# Mutating an antibody Fv against a FecR domain-containing protein

The target is a FecR protein domain-containing protein from unclassified Acidobacteriota.

Target sequence, possibly a single domain: MTSIQPATVPSAAVLSTWQSHTWDNGISLTQVSALDRVFVRTRNSLYEIIVSSPASGDVLVRGGEFFPEFTSARVAGATLGGSFLKLRSIHVGFRLELSLGQSFVLTSPVERIDVATDVSVSG

Starting binder, with heavy (HC) and light (LC) chains each numbered sequentially: VH: EVQLQQSGPELVKPGASVKMSCKASGYTFTDSYMHWVKQKPGQGLEWIGFIYPGDGDTKYNEKFKGKATLTSDKSSSTAYMELSSLTSKDSAVYYCARQLDEDGPMDYWGQGTTLTVSS VL: DVLMTQTPLSLPVSLGDQASISCRSSQSLVTNDIMVGVEWYLQKPGQSPKLLIYKTSYRDSGVPDRFSGSGSGTDFTLKISRVEAEDLGVYYCFQSLQEPHTFGGGTKLEIK

The predicted pose of the binder on its target:
């Protein structure tokens, strides 16, 4: 679990602000392992995400009114609701876009992200 | 209902300047970007630039720097474009278009302002 | 500048035909994992352009489901499953990832 200060967001219409934004208050799905669980608290809901394919962003998601049962989706990325998308990532202060093919679900702004992984200290 | 009402047609001589307007209603003017687009007769669309009325920030297509100046007036919810040093190449229809909130597409367009530059 | 190349320039159809319009960008529309999808606009004769598709594949409110968009990277397609008279006009693709923002050259959909 990572406690992250609220971040400012870039301007939705200006690429240079997205390029200069410090993307340190969130996660990229390419940096987690398959079957990791990601818990995403938004202003309105809690989503539980099981990562099926980190490279593509394919997941099973449950939570909120949109997903009463685990449902196949793809994490498209972090957005402010417009044209720009930080691919395959989830960031505090942004909305999470989940693709269902020809349609999508856009969450309220993300407030907290928790990643649950198995941690082995074997020796 | 979102509406963008542009000023009427302009007939001007080469070398002059013109300032055209785009009055917005039906949404919060300061929370959206206003784009300007040129279309020469029988030709395609060309992006001029945008203004964000909330803070007055602008971006221009380099081709139009020095030619176009974008401003806005929050109190009247009106965006303006001034074109300077007009030549026949500036004869076109000019559109304003709203970008929904600060992060949407250009979802509403004005009716266009026809500019004719004639000697 | 990102060049958006549309083909064909003119697409004559009969009503009820399928239509397919291609748009190719000169650069990938993804940078540093930041993507902008293309938008598609229709300009009917004598009218202002109107938004049809944004983010490559999402239809604007009120746009019939016979319109679909697809693509990624540099290659993008707008399809109309059954052309109706109200669909005639000039279609433009548009990118806003790189400044200057650029439109394609247009594709005129017209009756044979």
């Amino acid at each position: 679990m990572t406690s992250i200060q609220p971040a400012t967001v870039p301007s939705a219409a200006v690429l240079s602000t997205w390029q200069s934004h410090t993307w340190d208050n969130g996660i990229s799905l390419t940096q987690v392992s398959a079957l990791d669980r990601v818990f995403v608290r938004t202003r309105n809901s809690l989503y539980e995400i099981i990562v099926s394919s980190p490279a593509s962003g394919d997941v099973l998601v449950r939570g909120g009114e949109f997903f009463p049962e685990f449902t196949s989706a793809r994490v498209a990325g972090a957005t402010l609701g417009g044209s720009f998308l930080k691919l395959r990532s989830i960031h505090v202060g942004f909305r999470l876009e989940l693709s269902l093919g020809q349609s999508f679900v856009l969450t309220s702004p993300v407030e907290r992200i928790d990643v649950a992984t198995d941690v082995s200290v074997s020796g | 209902e979102v509406q963008l009402q542009q000023s009427g047609p302009e007939l001007v001589k080469p070398g002059a300047s013109v300032k055209m307007s785009c009055k917005a209603s039906g949404y919060t003017f300061t929370d959206s970007y206003m784009h300007w687009v040129k279309q020469k007769p029988g030709q395609g669309l060309e992006w001029i630039g945008f203004i964000y009325p909330g803070d007055g920030d602008t971006k221009y297509n380099e081709k139009f720097k020095g030619k176009a100046t974008l401003t806005s007036d929050k109190s009247s919810s009106t965006a303006y474009m001034e074109l300077s040093s007009l030549t026949s190449k500036d004869s076109a229809v000019y559109y304003c278009a709203r970008q929904l909130d600060e992060d949407g597409p250009m979802d509403y367009w004005g009716q266009g302002t026809t500019l004719t530059v004639s000697s | 500048d990102v060049l958006m190349t549309q083909t064909p320039l003119s697409l004559p159809v009969s009503l009820g035909d399928q239509a397919s319009i291609s748009c190719r960008s000169s650069q990938s529309l993804v940078t540093n994992d930041i993507m902008v999808g293309v938008e598609w606009y229709l300009q009917k004769p004598g009218q202002s352009p109107k938004l049809l598709i944004y983010k490559t594949s999402y239809r604007d409110s009120g746009v019939p489901d016979r319109f679909s968009g697809s693509g990624s990277g540099t290659d993008f397609t707008l399809k109309i499953s059954r052309v109706e008279a109200e669909d005639l006009g000039v279609y433009y693709c548009f990118q806003s990832l790189q400044e200057p923002h650029t439109f394609g050259g247009g594709t005129k959909l017209e009756i044979k």

The structures and binding outcomes here are all predictions, with no experimental measurements behind them.

1. The first mutation is LC L97R, in CDR-L3, where the leucine rests against target Leu15. If it is made, binding is expected to be far poorer than for the starting design, our initial baseline. The mutant cannot be placed reliably on the target, so its contacts are unknown. A long, charged side chain is probably a poor partner for that helical leucine.

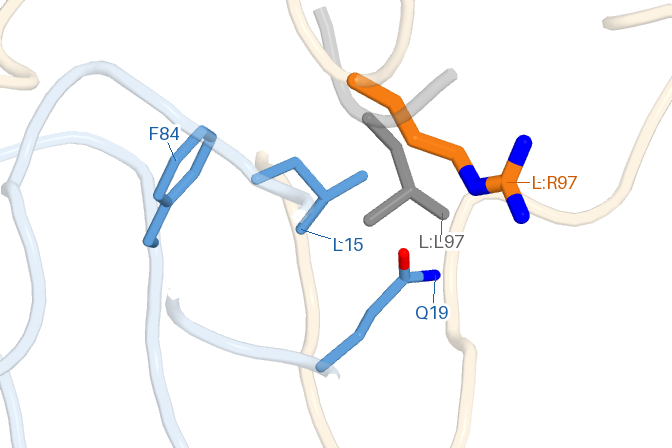
LC L97R near target Leu15, Gln19 and Phe84, with the old side chain gray, the new one orange and target residues blue. Only one of the repeated predictions is pictured each time, with dashes for its possible hydrogen bonds; the text goes by what most predictions agree on, which may be fewer bonds.

2. LC M35F changes a CDR-L1 methionine that touches target Leu87 and shares a backbone hydrogen bond with target Leu85. With this mutation, predicted affinity falls. Phenylalanine keeps both interactions and adds packing against Leu85, so the contacts do not explain the drop. The methionine stays.

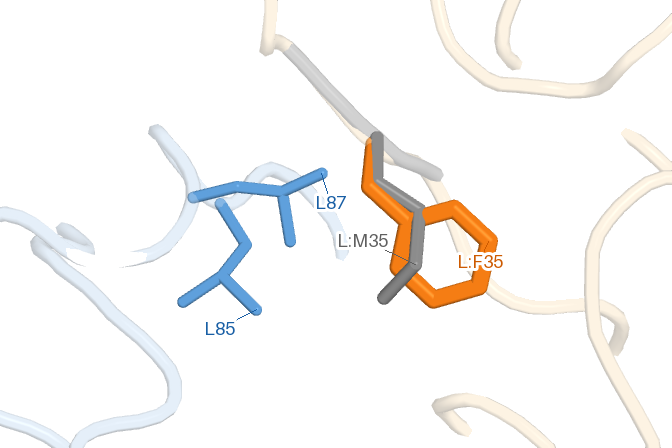
LC M35F beside target Leu85 and Leu87.

3. HC K59R replaces a CDR-H2 lysine that only grazes target Val14. Its predicted effect on binding is a wash. Arginine makes the same faint contact, and trading one positive side chain for another at the rim presumably matters little. The baseline is unchanged.

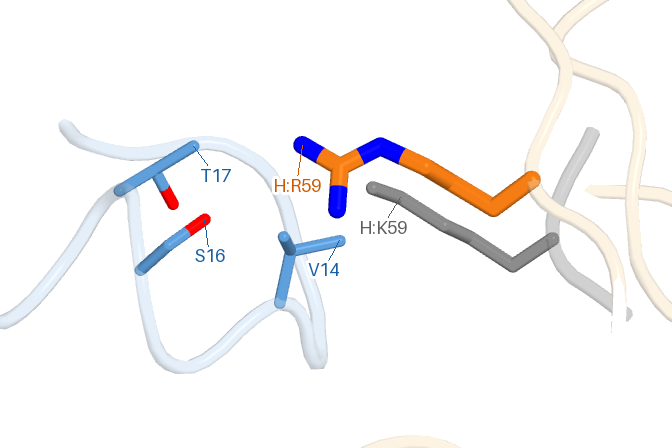
HC K59R with target Val14, Ser16 and Thr17.

4. HC D101Q+E102F+P105L reworks CDR-H3. Here Asp101 has no consistent partner, Glu102 lies against target Ala12, and Pro105 brushes target Ser83. Relative to the baseline, predicted binding improves, and all three mutations are carried forward. HC Gln101 just reaches target Ala12, HC Phe102 settles against target Val9 and Leu80, and HC Leu105 meets target Gly82 and Ser83. LC Lys55 also gains a hydrogen bond to target Thr79. Shedding negative charge while covering nonpolar surface plausibly helps, though no single mutation can take the credit.

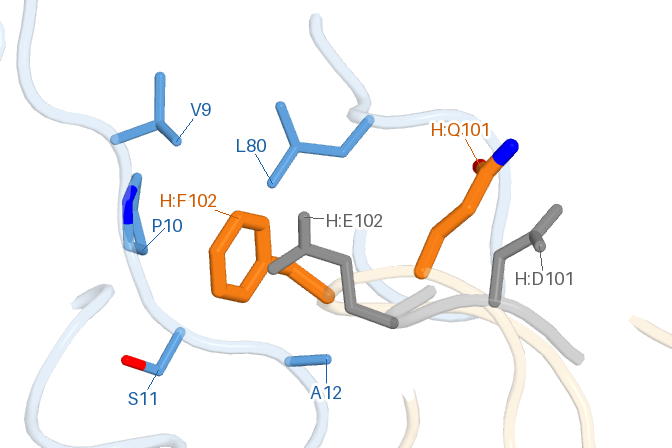
HC E102F and D101Q with target Val9, Pro10, Ser11, Ala12 and Leu80.

5. LC S96V alters a CDR-L3 serine in light contact with target Ser83 and Phe84. This mutant is predicted to show weaker binding than the new baseline. Valine engages those residues no better, and LC Val36 loses its packing against target Ser83. The branched side chain may nudge its neighbours out of place while adding nothing itself.

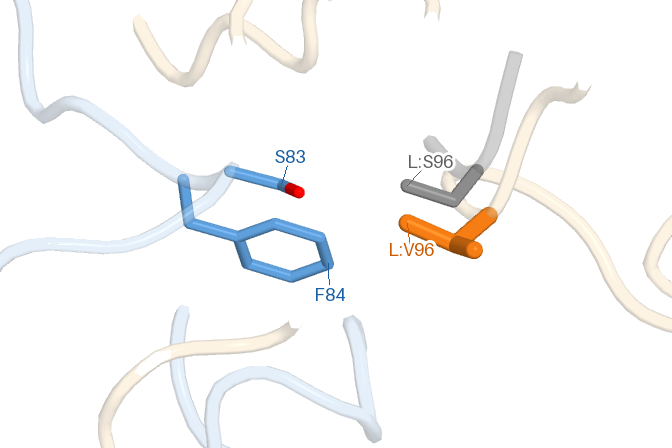
LC S96V near target Ser83 and Phe84.

6. LC N32Y swaps out a CDR-L1 asparagine that hydrogen-bonds to target Gln19 and, through its backbone, to target Lys86. The mutant likely ranks below the baseline as a binder. The backbone bond survives, but tyrosine merely leans on Gln19. Ring packing seems a poor exchange for a hydrogen bond to this polar amide.

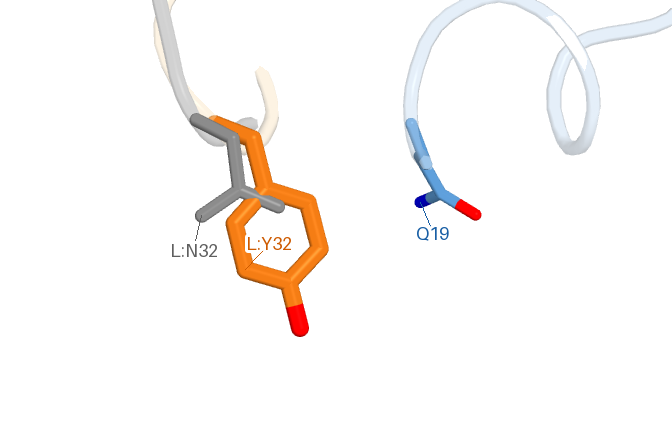
LC N32Y beside target Gln19.

7. HC L105I revisits the new leucine, which sits against target Gly82 and Ser83. If this mutation is made, binding is expected to be poorer. Isoleucine retains only a glancing contact with Ser83. The two side chains are the same size, so shape is the probable cause: leucine branches farther from the backbone and may reach the target loop more easily.

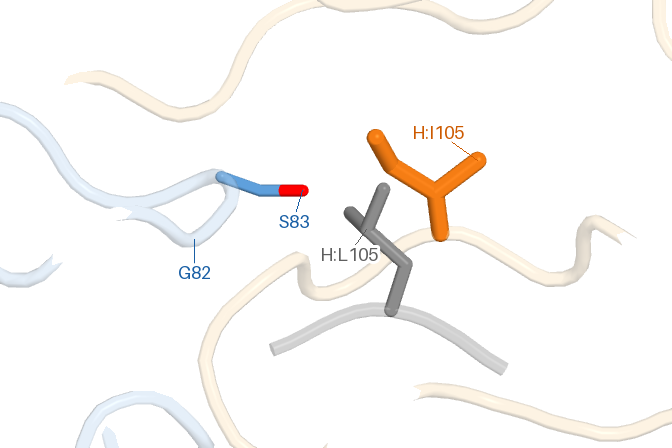
HC L105I with target Gly82 and Ser83.

8. This mutant combines HC F50W+F102E with LC L97V. In the baseline, HC Phe50 skims target Ala13 and Val14, HC Phe102 covers target Val9 and Leu80, and LC Leu97 meets target Leu15. With these mutations, predicted affinity falls sharply. The tryptophan finds no lasting partner and the glutamate only grazes target Leu80, Gly81 and Gly82, while the valine still reaches Leu15. LC Ile34 also lets go of target Leu15, and LC Val36 of target Ser83. Putting a charge back beside a hydrophobic patch may contribute, but the effects cannot be separated.

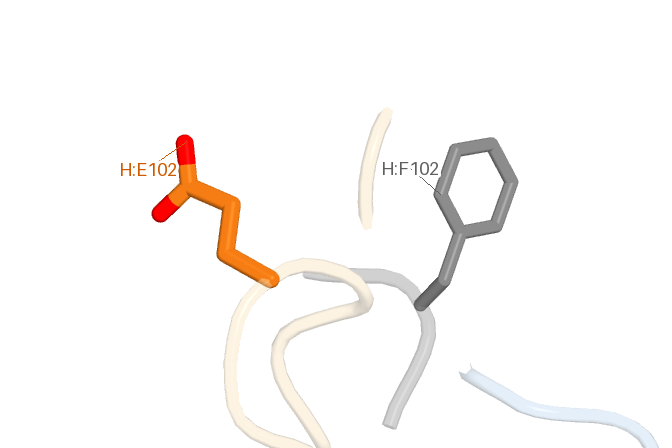
HC F102E, with the old binder laid onto the new pose and no target residue close enough to draw.

9. Next comes HC D103T with LC Y54L+Y58M. The aspartate shares a backbone hydrogen bond with target Gly82. Both tyrosines touch target Phe104, and LC Tyr58 also packs against and hydrogen-bonds to target Glu97. The result is a predicted impairment of binding. Threonine only brushes target Gly81 to Ser83, leucine loses steady contact, and methionine keeps just Phe104. LC Lys55 also gives up its bond to target Thr79 and its packing on Ser83. The cost is probably spread across these lost polar and aromatic contacts.

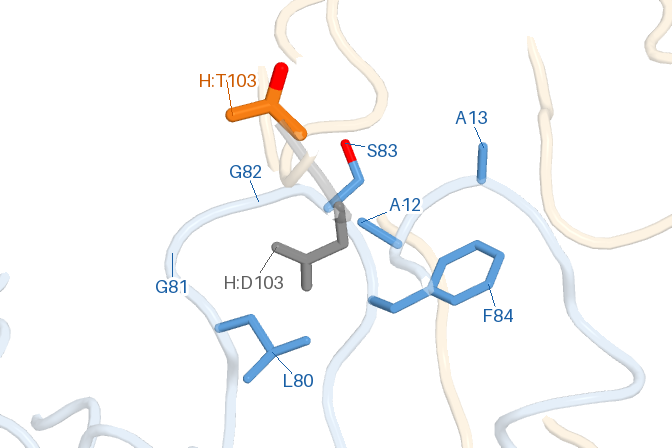
HC D103T with target Ala12, Ala13 and the stretch from Leu80 to Phe84.

10. LC M35I returns to the methionine that touches target Leu87 and pairs with the backbone of target Leu85. Relative to the baseline, predicted binding deteriorates greatly. Isoleucine keeps the backbone bond and touches both leucines, but neighbouring LC Ile34 loses target Leu15. Branching close to the backbone may distort this part of CDR-L1.

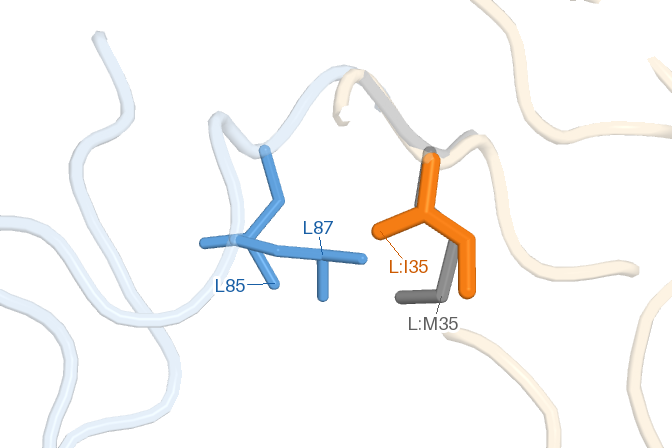
LC M35I beside target Leu85 and Leu87.

11. HC F102L joins LC V36N+Y58A. The phenylalanine lies against target Val9 and Leu80, the valine against target Ser83 and Phe84, and the tyrosine against target Phe104 and Glu97, with a hydrogen bond to the latter. This mutant is expected to show much weaker binding than the baseline. No dependable bound structure emerges. Shrinking two aromatics and making a valine polar could strip away too much packing, though each mutation's share is unknown.

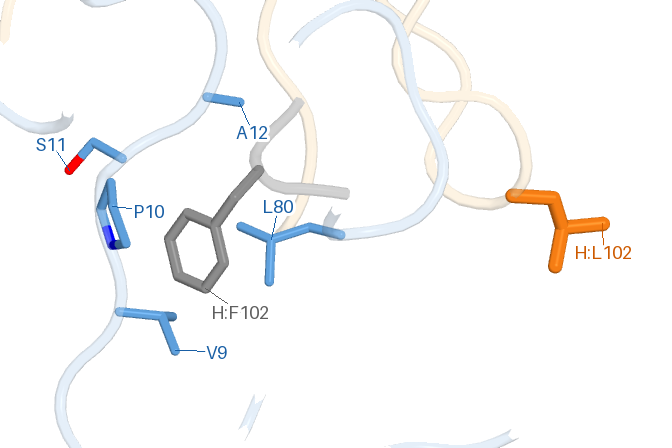
HC F102L laid onto the earlier design's pose, with target Val9, Pro10, Ser11, Ala12 and Leu80.

12. LC N32E changes the asparagine that bonds to target Gln19 through its side chain and to target Lys86 through its backbone. The mutant likely ranks above the baseline as a binder, and it becomes the new baseline. Unlike tyrosine, glutamate preserves both bonds. Unchanged contacts cannot explain the gain, but the negative charge may suit target Lys86 and Arg88, even though no salt bridge to them appears.

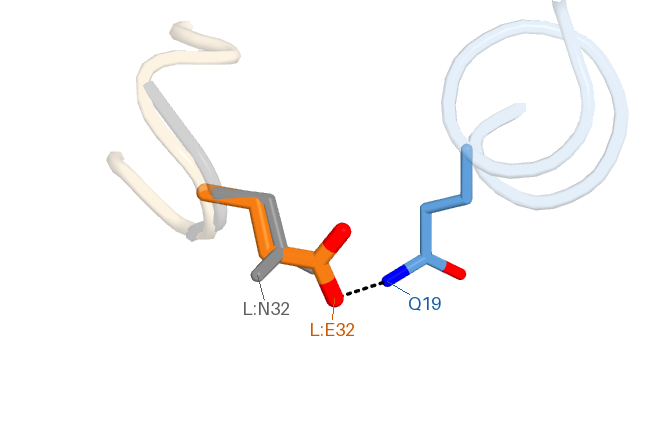
LC N32E beside target Gln19.

13. HC Y33Q+D103E comes with LC L97D. In the current baseline, HC Tyr33 touches target Ala12, HC Asp103 pairs backbone to backbone with target Ser83, and LC Leu97 rests on target Leu15. If these mutations are made, binding is expected to be far poorer. The modelled placement is too uncertain to give contacts. As with LC L97R, a charge beside Leu15 is a suspect, but the HC mutations could matter too.

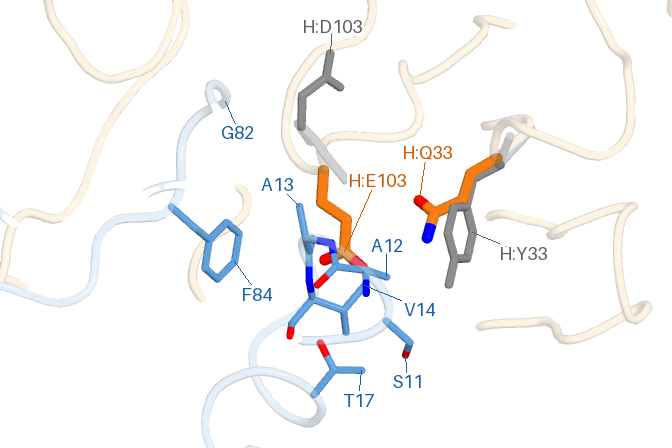
HC D103E and Y33Q laid onto the earlier design's pose, with target Ser11 to Val14, Thr17, Gly82 and Phe84.

14. HC F102Y is paired with LC K55Y+Y58S. HC Phe102 touches target Val9, Ser11 and Leu80, and LC Tyr58 touches target Glu97 and Phe104. LC Lys55 packs against target Gly82 and Ser83, hydrogen-bonds to Thr79 and the Gly82 backbone, and forms a salt bridge with Glu97. With these mutations, predicted affinity falls steeply. HC Tyr102 keeps the same partners, while LC Ser58 disengages. LC Tyr55 lies against target Ser83, Leu85 and Glu97 and hydrogen-bonds to the last, but the lysine's salt bridge and hydrogen bonds are gone. LC Val30 also loses target Leu87, and LC Glu32 its bond to target Lys86. The CDR-L2 mutations look the likelier cause, although neither is tested alone.

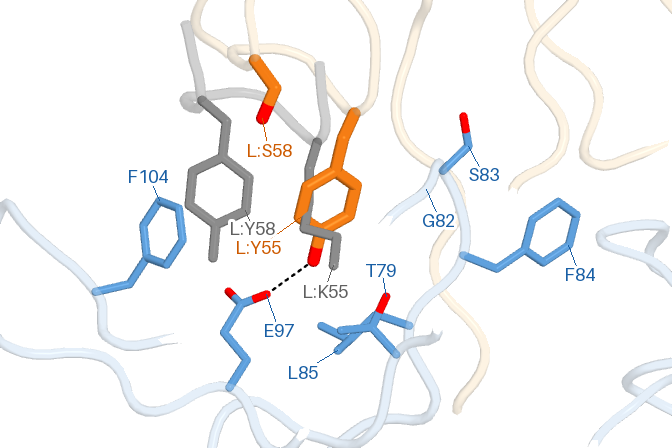
LC K55Y and Y58S with target Thr79, Gly82 to Leu85, Glu97 and Phe104.

15. LC V36L enlarges the CDR-L1 valine lying against target Ser83 and Phe84. The predicted result is a severe impairment of binding. Leucine touches the same residues, so the contacts offer no explanation. The space may simply be too tight for a longer side chain.

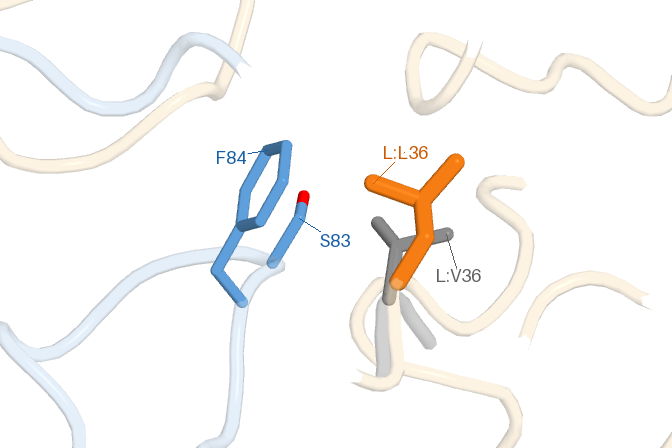
LC V36L with target Ser83 and Phe84.

16. LC M35Y replaces the methionine, which now touches both target Leu85 and Leu87 while bonding to the Leu85 backbone. Relative to the baseline, predicted binding improves, and the mutation is kept. Tyrosine has the same partners, as did the less favorable phenylalanine and isoleucine, so ring packing alone is an unlikely explanation. Its hydroxyl may suit a partly exposed site, but phenylalanine was tried on an earlier baseline, which clouds the comparison.

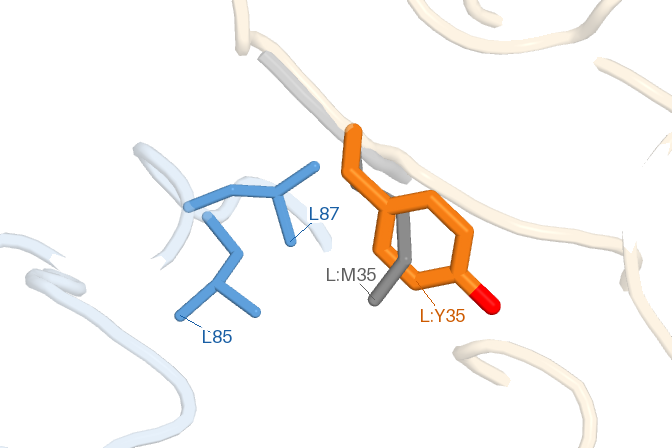
LC M35Y beside target Leu85 and Leu87.

The best design overall carries HC D101Q+E102F+P105L and LC N32E+M35Y. It is predicted to bind far better than the start, with a confidently modelled interface.

Final sequence: VH: EVQLQQSGPELVKPGASVKMSCKASGYTFTDSYMHWVKQKPGQGLEWIGFIYPGDGDTKYNEKFKGKATLTSDKSSSTAYMELSSLTSKDSAVYYCARQLQFDGLMDYWGQGTTLTVSS VL: DVLMTQTPLSLPVSLGDQASISCRSSQSLVTEDIYVGVEWYLQKPGQSPKLLIYKTSYRDSGVPDRFSGSGSGTDFTLKISRVEAEDLGVYYCFQSLQEPHTFGGGTKLEIK

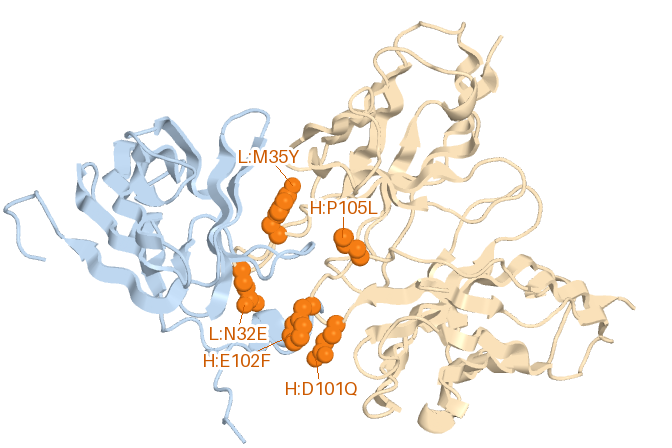
The final complex, with the target pale blue, the binder pale orange and side chains that differ from the start as orange spheres.

Against this target, the predictions favor a binder that holds the loop from Leu80 to Leu87 with both chains. Backbone hydrogen bonds join HC Asp103 to target Ser83, LC Tyr35 to target Leu85, and LC Asp33 to target Leu87. Around them, the preferred packing residues are phenylalanine at HC 102, leucine at HC 105, tyrosine at LC 35 and a compact valine at LC 36. LC Ile34 adds nonpolar cover for target Leu15 and Trp18.

The favored polar contacts are a lysine at LC 55 and a tyrosine at LC 58 for target Glu97, a glutamate at LC 32 for target Gln19, and glutamines at HC 99 and 101 for the target backbone at Ser11 and Ala13. The predictions argue against charge at LC 97, extra bulk at LC 36 or 96, tyrosine at LC 32, and isoleucine at LC 35 or HC 105. Side-chain shape appears to matter here as much as hydrophobicity, so even conservative swaps deserve caution.